How does a binder grip a helical surface where methionine, valine and leucine lie side by side with aspartate, arginine and glutamine? It has to cover the greasy side chains while leaving the polar ones either a partner or access to water. That was the problem posed by this site on a hemerythrin-like domain-containing protein from Burkholderiales.

The target had this sequence: MDISRFMDHHVDILHSIREMRDHSKAGVAEHAGEISRAIMKLRSKVSLHLATENKVMYPAIYALQDPEITKLAHGFQDEMDGLARAFDGFCRRWRQARAVAEDPEGFRNDANTVIKALHQRIQRENMHFYPRLIQAA

The starting binder was this nanobody: EVQLVESGGGLVQAGGSLRLSCAASGSISSALLVGWYRQAPGKQRVVVASILGEDDPAYSNSVKGRFTISRDNAKNTVYLQMNSLKPEDTAVYYCWLIFRSSTFYWGQGTQVTVSS

A model of the two together, with the target as the first chain:
């Protein structure tokens, strides 16, 4: 199984997070159109990444029948449900430029919670999950 | 095949600083993930810090705010700046790289000893 593919997805996701953050720094209301478009790009990348993890990565891990790797994978997989729901809610709230432009501070506060959690999850996978999977192969 | 050689370890007083270097025998520009882990005597190794891609560093909670990881692709070197060292930081420190081929490399380690 090629774990570097999933790390490449992370690089793409991080680029989209940076794009959204750069527009926010330049002025949320002034760049509401760019922000809503960046959110939809991010949603597409995250959705593809999660689908690929669920259909390819996790089944391959469980097929190894390794108790320690399986326990680690269950922990990461279980935690993801809450994050995925929070991220979907974020995307629904802010997908329209009008919504972003009308409540710039609400957007900033929500992004500082939800997008930060997504970024931290990606970092935990890179530090603590994917290296263990590569070493077990 | 890439060989990694860590250096910069040694004995230091608590509160002091050290800078670790990890020299690679080949190019690291295509490395997706670079990092440091440490292993204290009788304990399991733990990840200390990593960089995904060029500039997304992450740190364990025990070192956040005190340690800084960096990479210099021109010199094929990864660094770990360690400030405000504590006795619990005493360990052998290993650098590691993961390339796009999913190939994992690590070095032989460098000893860091922090005295009270």
């Amino acid at each position: 199984m090629d774990i570097s593919r999933f790390m490449d997805h992370h690089v793409d996701i991080l680029h989209s997070i940076r794009e959204m953050r750069d527009h926010s720094k330049a002025g949320v209301a002034e760049h509401a159109g760019e922000i809503s478009r960046a959110i939809m790009k991010l949603r597409s990348k995250v959705s593809l990444h999660l689908a690929t993890e669920n259909k390819v990565m996790y089944p391959a891990i469980y097929a190894l029948q390794d108790p320690e790797i399986t326990k680690l994978a269950h922990g990461f997989q279980d935690e993801m449900d809450g994050l995925a729901r929070a991220f979907d809610g974020f995307c629904r709230r802010w997908r329209q430029a009008r919504a972003v432009a009308e409540d710039p501070e609400g957007f900033r506060n929500d992004a500082n919670t939800v997008i930060k959690a997504l970024h931290q999850r990606i970092q935990r996978e890179n530090m603590h999950f994917y290296p263990r999977l590569i070493q077990a192969a | 095949e890439v060989q990694l050689v860590e250096s910069g370890g040694g004995l230091v007083q608590a509160g002091g600083s050290l800078r670790l270097s990890c020299a690679a025998s080949g190019s690291i520009s295509s490395a997706l993930l670079v990092g440091w882990y440490r292993q204290a005597p009788g304990k399991q190794r733990v990840v200390v810090a990593s960089i995904l891609g060029e500039d997304d560093p992450a740190y364990s909670n025990s070192v956040k705010g005190r340690f800084t990881i960096s990479r210099d692709n021109a010199k094929n070197t990864v660094y770990l700046q360690m400030n405000s060292l504590k006795p619990e930081d005493t360990a052998v420190y290993y650098c590691w790289l993961i390339f796009r081929s999913s190939t994992f490399y690590w070095g032989q380690g460098t000893q860091v000893t922090v005295s009270s």

Residues are numbered sequentially along each chain, without an antibody numbering scheme. Every structure here, and every gain, loss or lack of effect, was estimated by computation and never measured.

At the start, the binder's CDR1 rested L32 and L33 on target M7. CDR2 placed L52 against target H10, V11 and N126, and paired D55 with target R18. CDR3 reached from the target's N-terminus to its P131, I134 and Q135. A script chose the substitutions, applying each set to the best binder so far, which I will call the working design.

The first step, D55->E + D56->G, was predicted to be strongly deleterious. D55 had formed a salt bridge with target R18, while D56 had touched target L14 and hydrogen-bonded to H119 and Q123. The variant had no reliable binding mode. Lengthening one acid and removing the other may have unsettled the loop, but their effects could not be separated.

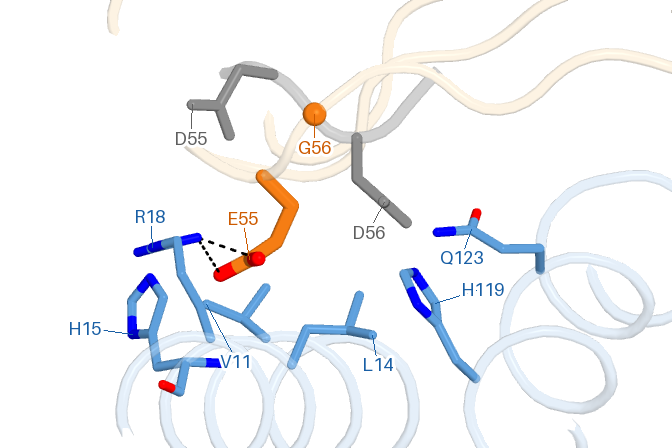
D55->E + D56->G, with old side chains in gray, new ones in orange, and target residues including L14, R18, H119 and Q123 in blue. In every panel, a dashed line is a polar contact in that particular model; the text follows the consensus of the predictions, so the two can differ.

Next came L52->N + S102->D, also predicted to be highly deleterious. L52 had leaned on target H10, V11 and N126, and S102 had hydrogen-bonded to target D2 and the backbone of I3 and S4. No convincing complex emerged. Plausibly, asparagine was too polar for the leucine's place, or the new aspartate was repelled by target D2.

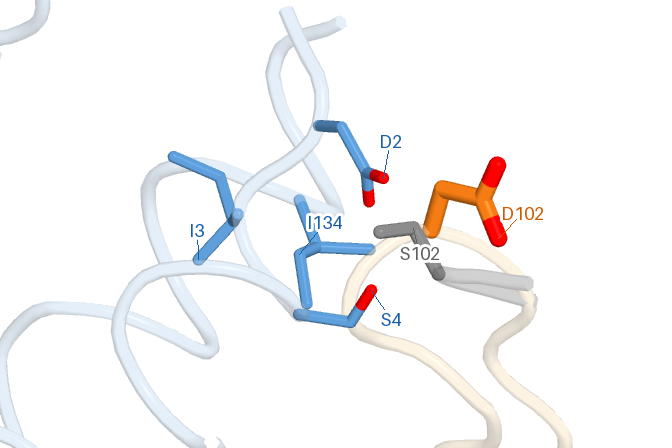
S102->D, laid onto the earlier design's pose, beside target D2, I3, S4 and I134.

For S50->R + L52->R + R100->Y, the prediction was again severely deleterious. S50 had only grazed target M127, but L52 had covered target H10 and V11, and R100 had formed a salt bridge with target D8. The variant could not be placed with confidence, so crowding by the arginines and loss of that charge pair remained only possible explanations.

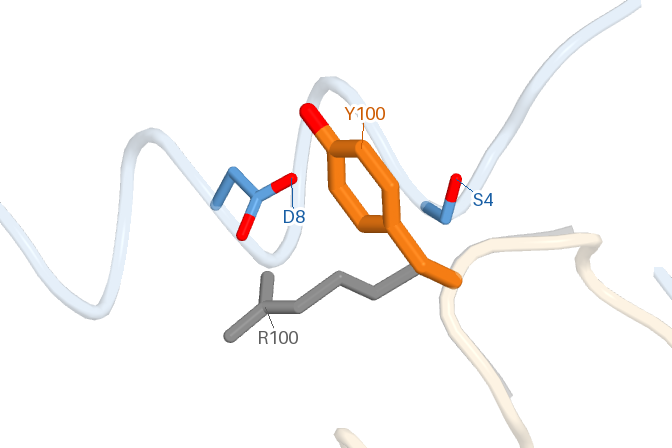
R100->Y, superposed on the earlier pose, near target S4 and D8.

The pair E54->G + S102->N was predicted to be beneficial. Position 54 made no lasting target contact before or after. N102 gave up serine's hydrogen bond to target D2, but bonded to the backbone of M1 as well as I3 and S4, and nestled against D2, I3 and I134. The longer amide probably suited this exposed backbone, although the glycine may have helped through loop shape. Both substitutions entered the working design.

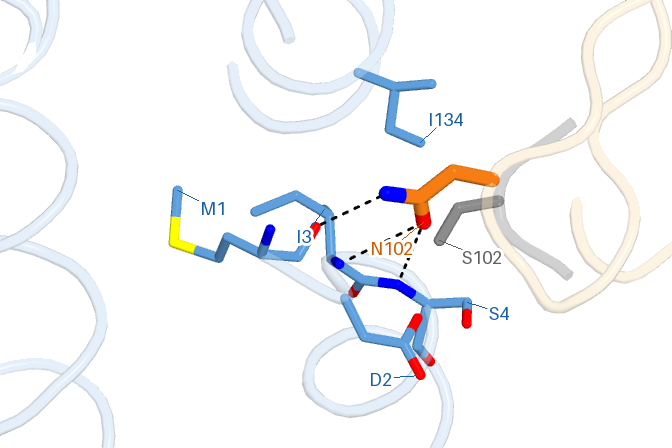
S102->N among target M1, D2, I3, S4 and I134.

On that background, L33->I + D56->E was predicted to be strongly deleterious. L33 had contacted target M7 and N126, and D56 had hydrogen-bonded to target H119 and Q123. The substitutions looked conservative, yet left no dependable arrangement of the two proteins. Branching nearer the backbone, or an extra methylene, may have spoiled the fit.

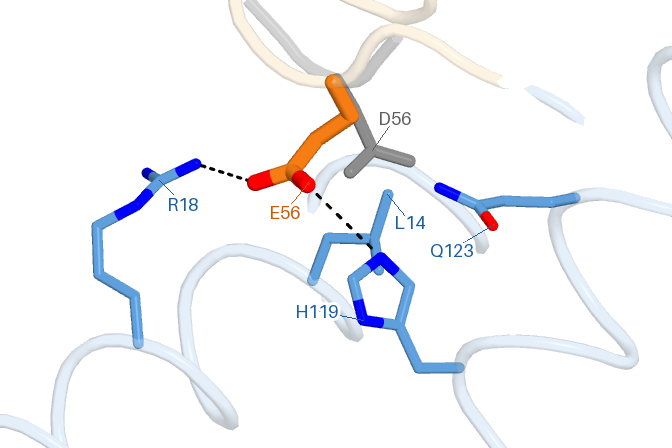
D56->E with target L14, R18, H119 and Q123.

With L33->T + L52->P, the predicted effect was heavily deleterious. These leucines had together covered target M7, H10, V11 and N126, and the variant found no settled position. Threonine offers less nonpolar surface, and proline constrains the backbone, so either could have undermined this patch.

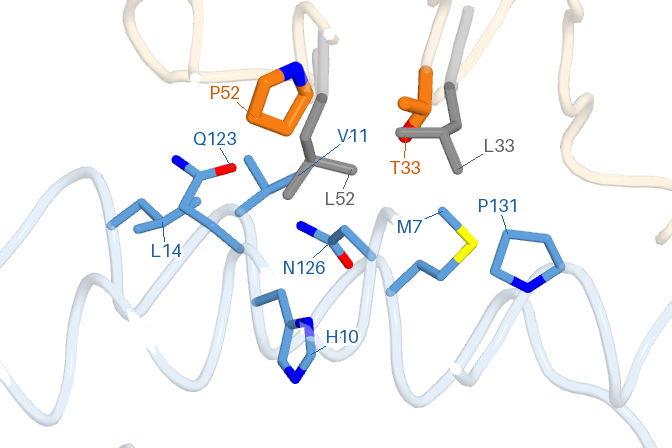
L33->T + L52->P, with target residues including M7, H10, V11 and N126.

The following step, L32->K + A58->N, was likewise predicted to be very deleterious. L32 had rested on target S4 and M7, and A58 on target Q123 and M127. There was no trustworthy new complex to inspect. Asparagine may have been too large for the alanine's space, but this step could not distinguish that from an effect of the lysine.

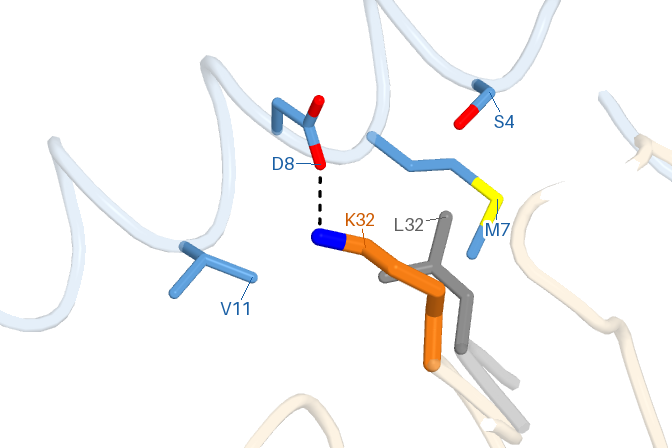
L32->K beside target S4, M7, D8 and V11.

In CDR3, N102->F + F104->H was predicted to be strongly deleterious. F102 touched target D2 and S4, but its ring could not reproduce asparagine's hydrogen bonds to the target backbone. H104 reached only target I134, where phenylalanine had also covered P131 and Q135. Binder I98 lost target P131 and I134, and binder L33 lost target N126. Although binder V47 picked up target P131, the loop's grip appeared to have loosened.

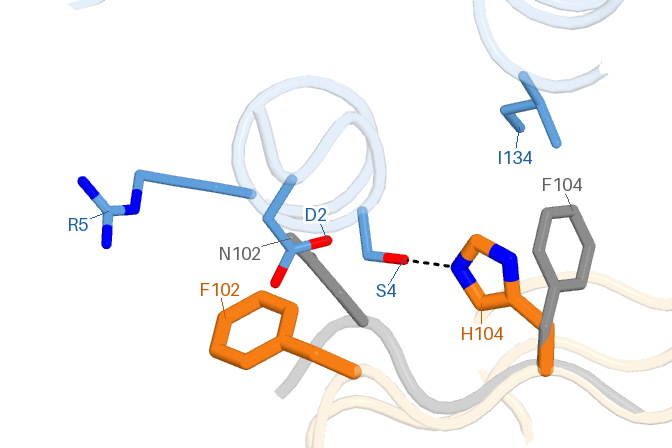
N102->F + F104->H, with the old binder laid onto the new pose, near target D2, S4, R5 and I134.

D56->G + Y59->D gave another sharply deleterious prediction. Glycine removed the side chain that had met target L14, H119 and Q123, while aspartate replaced a tyrosine that only brushed target M127. The binding geometry became uncertain. Both variants carrying G56 had now fared badly, perhaps from excess flexibility, though neither tested it alone.

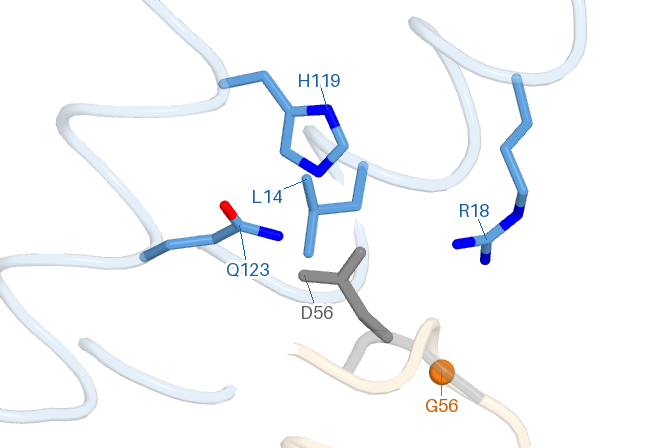
D56->G, overlaid on the earlier pose, with target L14, R18, H119 and Q123.

The combination S50->I + F104->V was predicted to be deleterious, though less severely. I50 gained contact with target N126 and M127, but binder L33 and L52 both lost N126, and binder D56 lost target L14. V104 retained target I134 without reaching P131 or Q135. New contacts from binder V47 and N102 apparently did not compensate. The isoleucine may have displaced its neighbors, and the valine may have been too small.

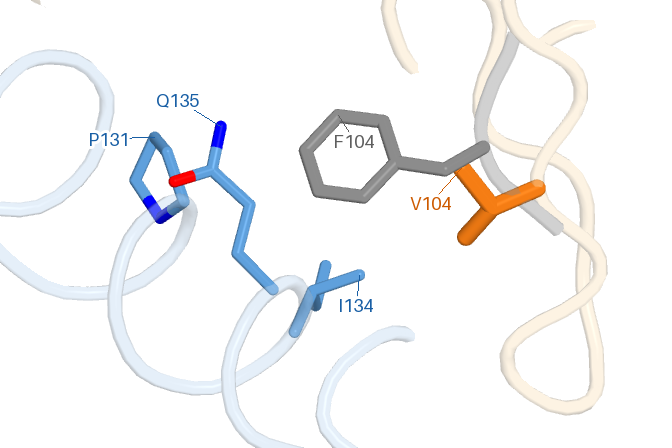
F104->V opposite target P131, I134 and Q135.

Then L32->F + S50->R was predicted to be highly deleterious. L32 had lain against target S4 and M7, with S50 at the fringe of target M127, and no credible pose survived their enlargement. Every variant with a bigger residue at 50 had lost ground, which suggested limited room there, although other substitutions always came along.

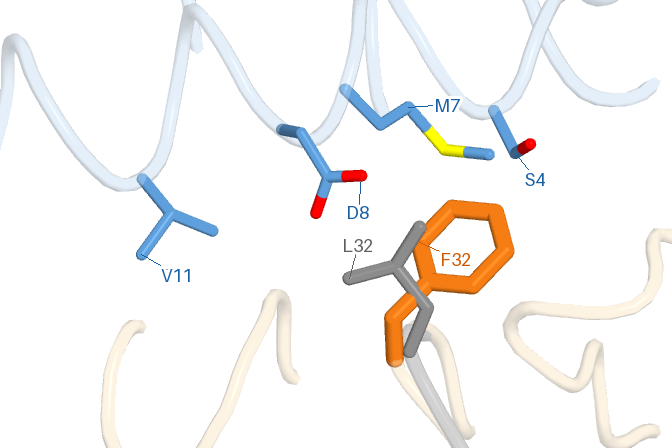
L32->F, placed on the earlier pose, near target S4, M7, D8 and V11.

The triple substitution D55->W + I98->L + F104->D was predicted to be severely deleterious. D55 had paired with target R18, while I98 and F104 had jointly covered target M7, P131, I134 and Q135. The variant's placement was unresolved. A carboxylate facing proline and isoleucine seemed the likeliest problem, since burying a charge without a partner is costly.

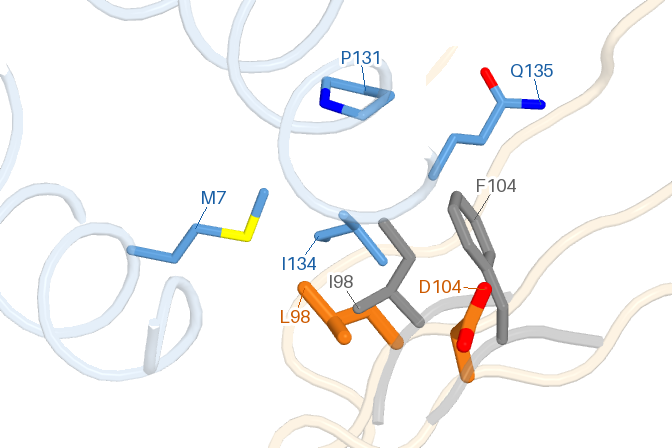
I98->L + F104->D with target M7, P131, I134 and Q135.

For D56->F + S101->R, the predicted effect was beneficial. F56 traded aspartate's hydrogen bonds to target H119 and Q123 for a seat on L14, H15 and R18, where a ring could lie against nonpolar and flat groups. R101 made a backbone hydrogen bond to target S4, which serine had hardly touched. Binder D55 gained a backbone hydrogen bond to target R18, and target M7 exchanged binder L32 for L52. Either substitution could have driven the gain, and both were carried forward.

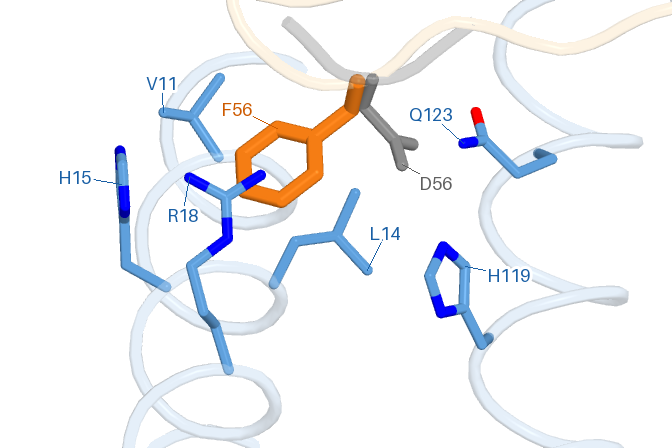
D56->F among target V11, L14, H15, R18, H119 and Q123.

L32->K + D55->I was predicted to be neutral, leaving the working design unchanged. Where leucine had touched target S4 and D8, K32 formed a salt bridge with D8, but binder R100 lost its own. I55 merely skimmed target H15 and R18, giving up the backbone hydrogen bond, while binder F56 gained target V11. The exchanges seemed to cancel. Tolerance of K32 here also cast suspicion on its earlier partner, A58->N, although the background differed.

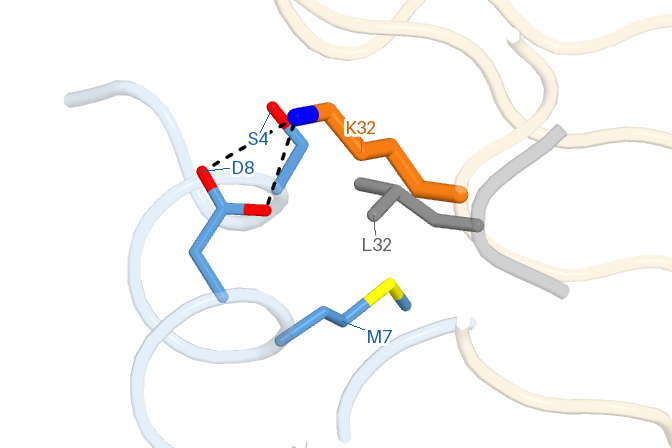
L32->K next to target S4, M7 and D8.

The prediction for L33->V + D55->Q was also essentially neutral, and the pair was not kept. Valine preserved leucine's contact with target M7. Glutamine kept the backbone hydrogen bond to target R18 and added one through its side chain, while binder L52 lost target M7. In this background, position 55 evidently needed no negative charge, and position 33 could accept branching near the backbone.

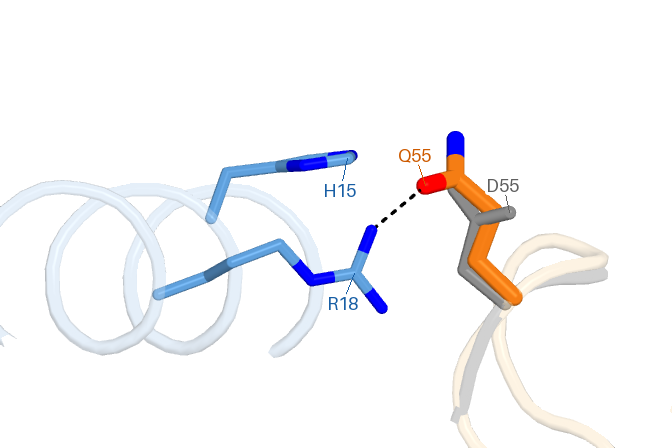
D55->Q beside target H15 and R18.

G53->L + R101->N + N102->F was predicted to be strongly deleterious. G53 had scarcely reached target V11, whereas R101 had hydrogen-bonded to target S4, and N102 to the backbone of target M1, I3 and S4. No well-defined complex remained. As with the previous F102 variant, losing the amide's hydrogen bonds was a reasonable but unproven explanation.

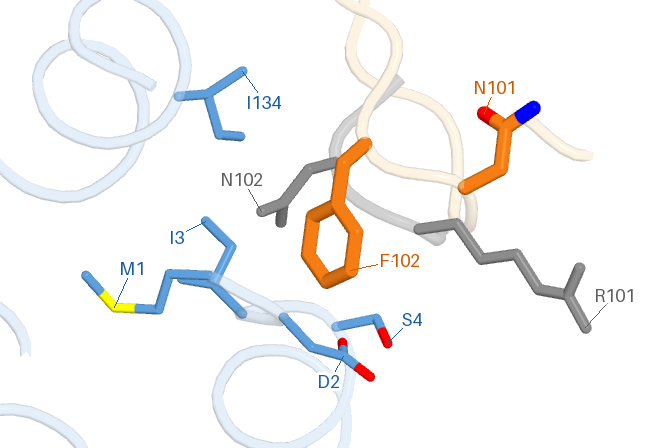
R101->N + N102->F with target M1, D2, I3, S4 and I134.

The set G53->K + A58->G + T103->R was predicted to be beneficial and was adopted. K53, like glycine, only grazed target V11; G58 had less contact with target Q123 and M127 than alanine; and position 103 still had no steady partner. Elsewhere, binder G54 gained a backbone hydrogen bond to target R18, and binder L32 and F104 gained target M7 and P131, respectively. Binder L52 lost target M7 and N126, and binder W96 lost target P131. The loops may have resettled, but the contacts did not clearly explain the gain.

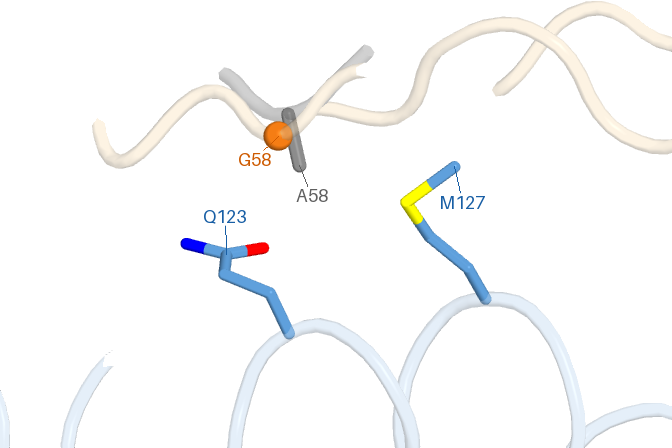
A58->G near target Q123 and M127.

That step produced the best design overall, predicted to be far better than the start. It carried G53->K + E54->G + D56->F + A58->G + S101->R + S102->N + T103->R.

Its sequence was: EVQLVESGGGLVQAGGSLRLSCAASGSISSALLVGWYRQAPGKQRVVVASILKGDFPGYSNSVKGRFTISRDNAKNTVYLQMNSLKPEDTAVYYCWLIFRRNRFYWGQGTQVTVSS

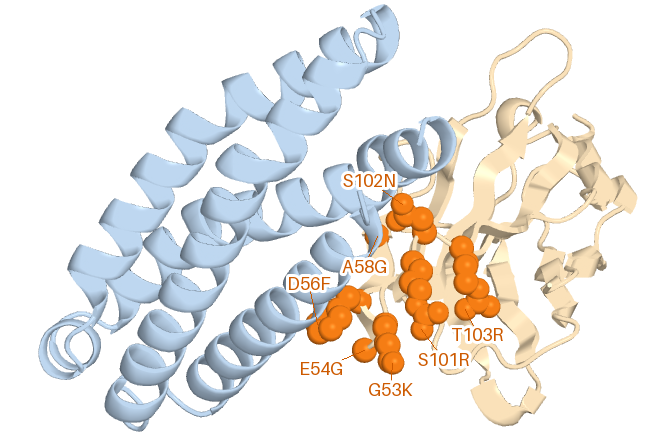
The whole final complex, with the target in pale blue, the binder in pale orange, and side chains that differ from the start as orange spheres.

So what did this target want from a binder? The predictions favored a nonpolar center: binder L32, L33 and I98 around target M7, binder L52 on target H10 and V11, binder V47 on target M127, and the ring of binder F104 across target P131, I134 and Q135. They also favored an aromatic residue at binder position 56, lying against target L14, H15 and R18.

Around that center, the favored polar contacts largely involved backbone. An amide at binder position 102 engaged the target's N-terminal backbone, R101 bonded to target S4, and CDR2 made backbone hydrogen bonds to target R18 and Q123. Target D8 had a positive partner in binder R100, with K32 an apparent alternative. Binder position 55 was fairly permissive once F56 was present.

The predictions disfavored binders with polar residues or proline at 52, bulk at 50, glycine or glutamate at 56, asparagine at 58, aspartate or phenylalanine at 102, or smaller or charged replacements for F104. Because substitutions always came in groups, each of these preferences remained an inference from the combinations tried.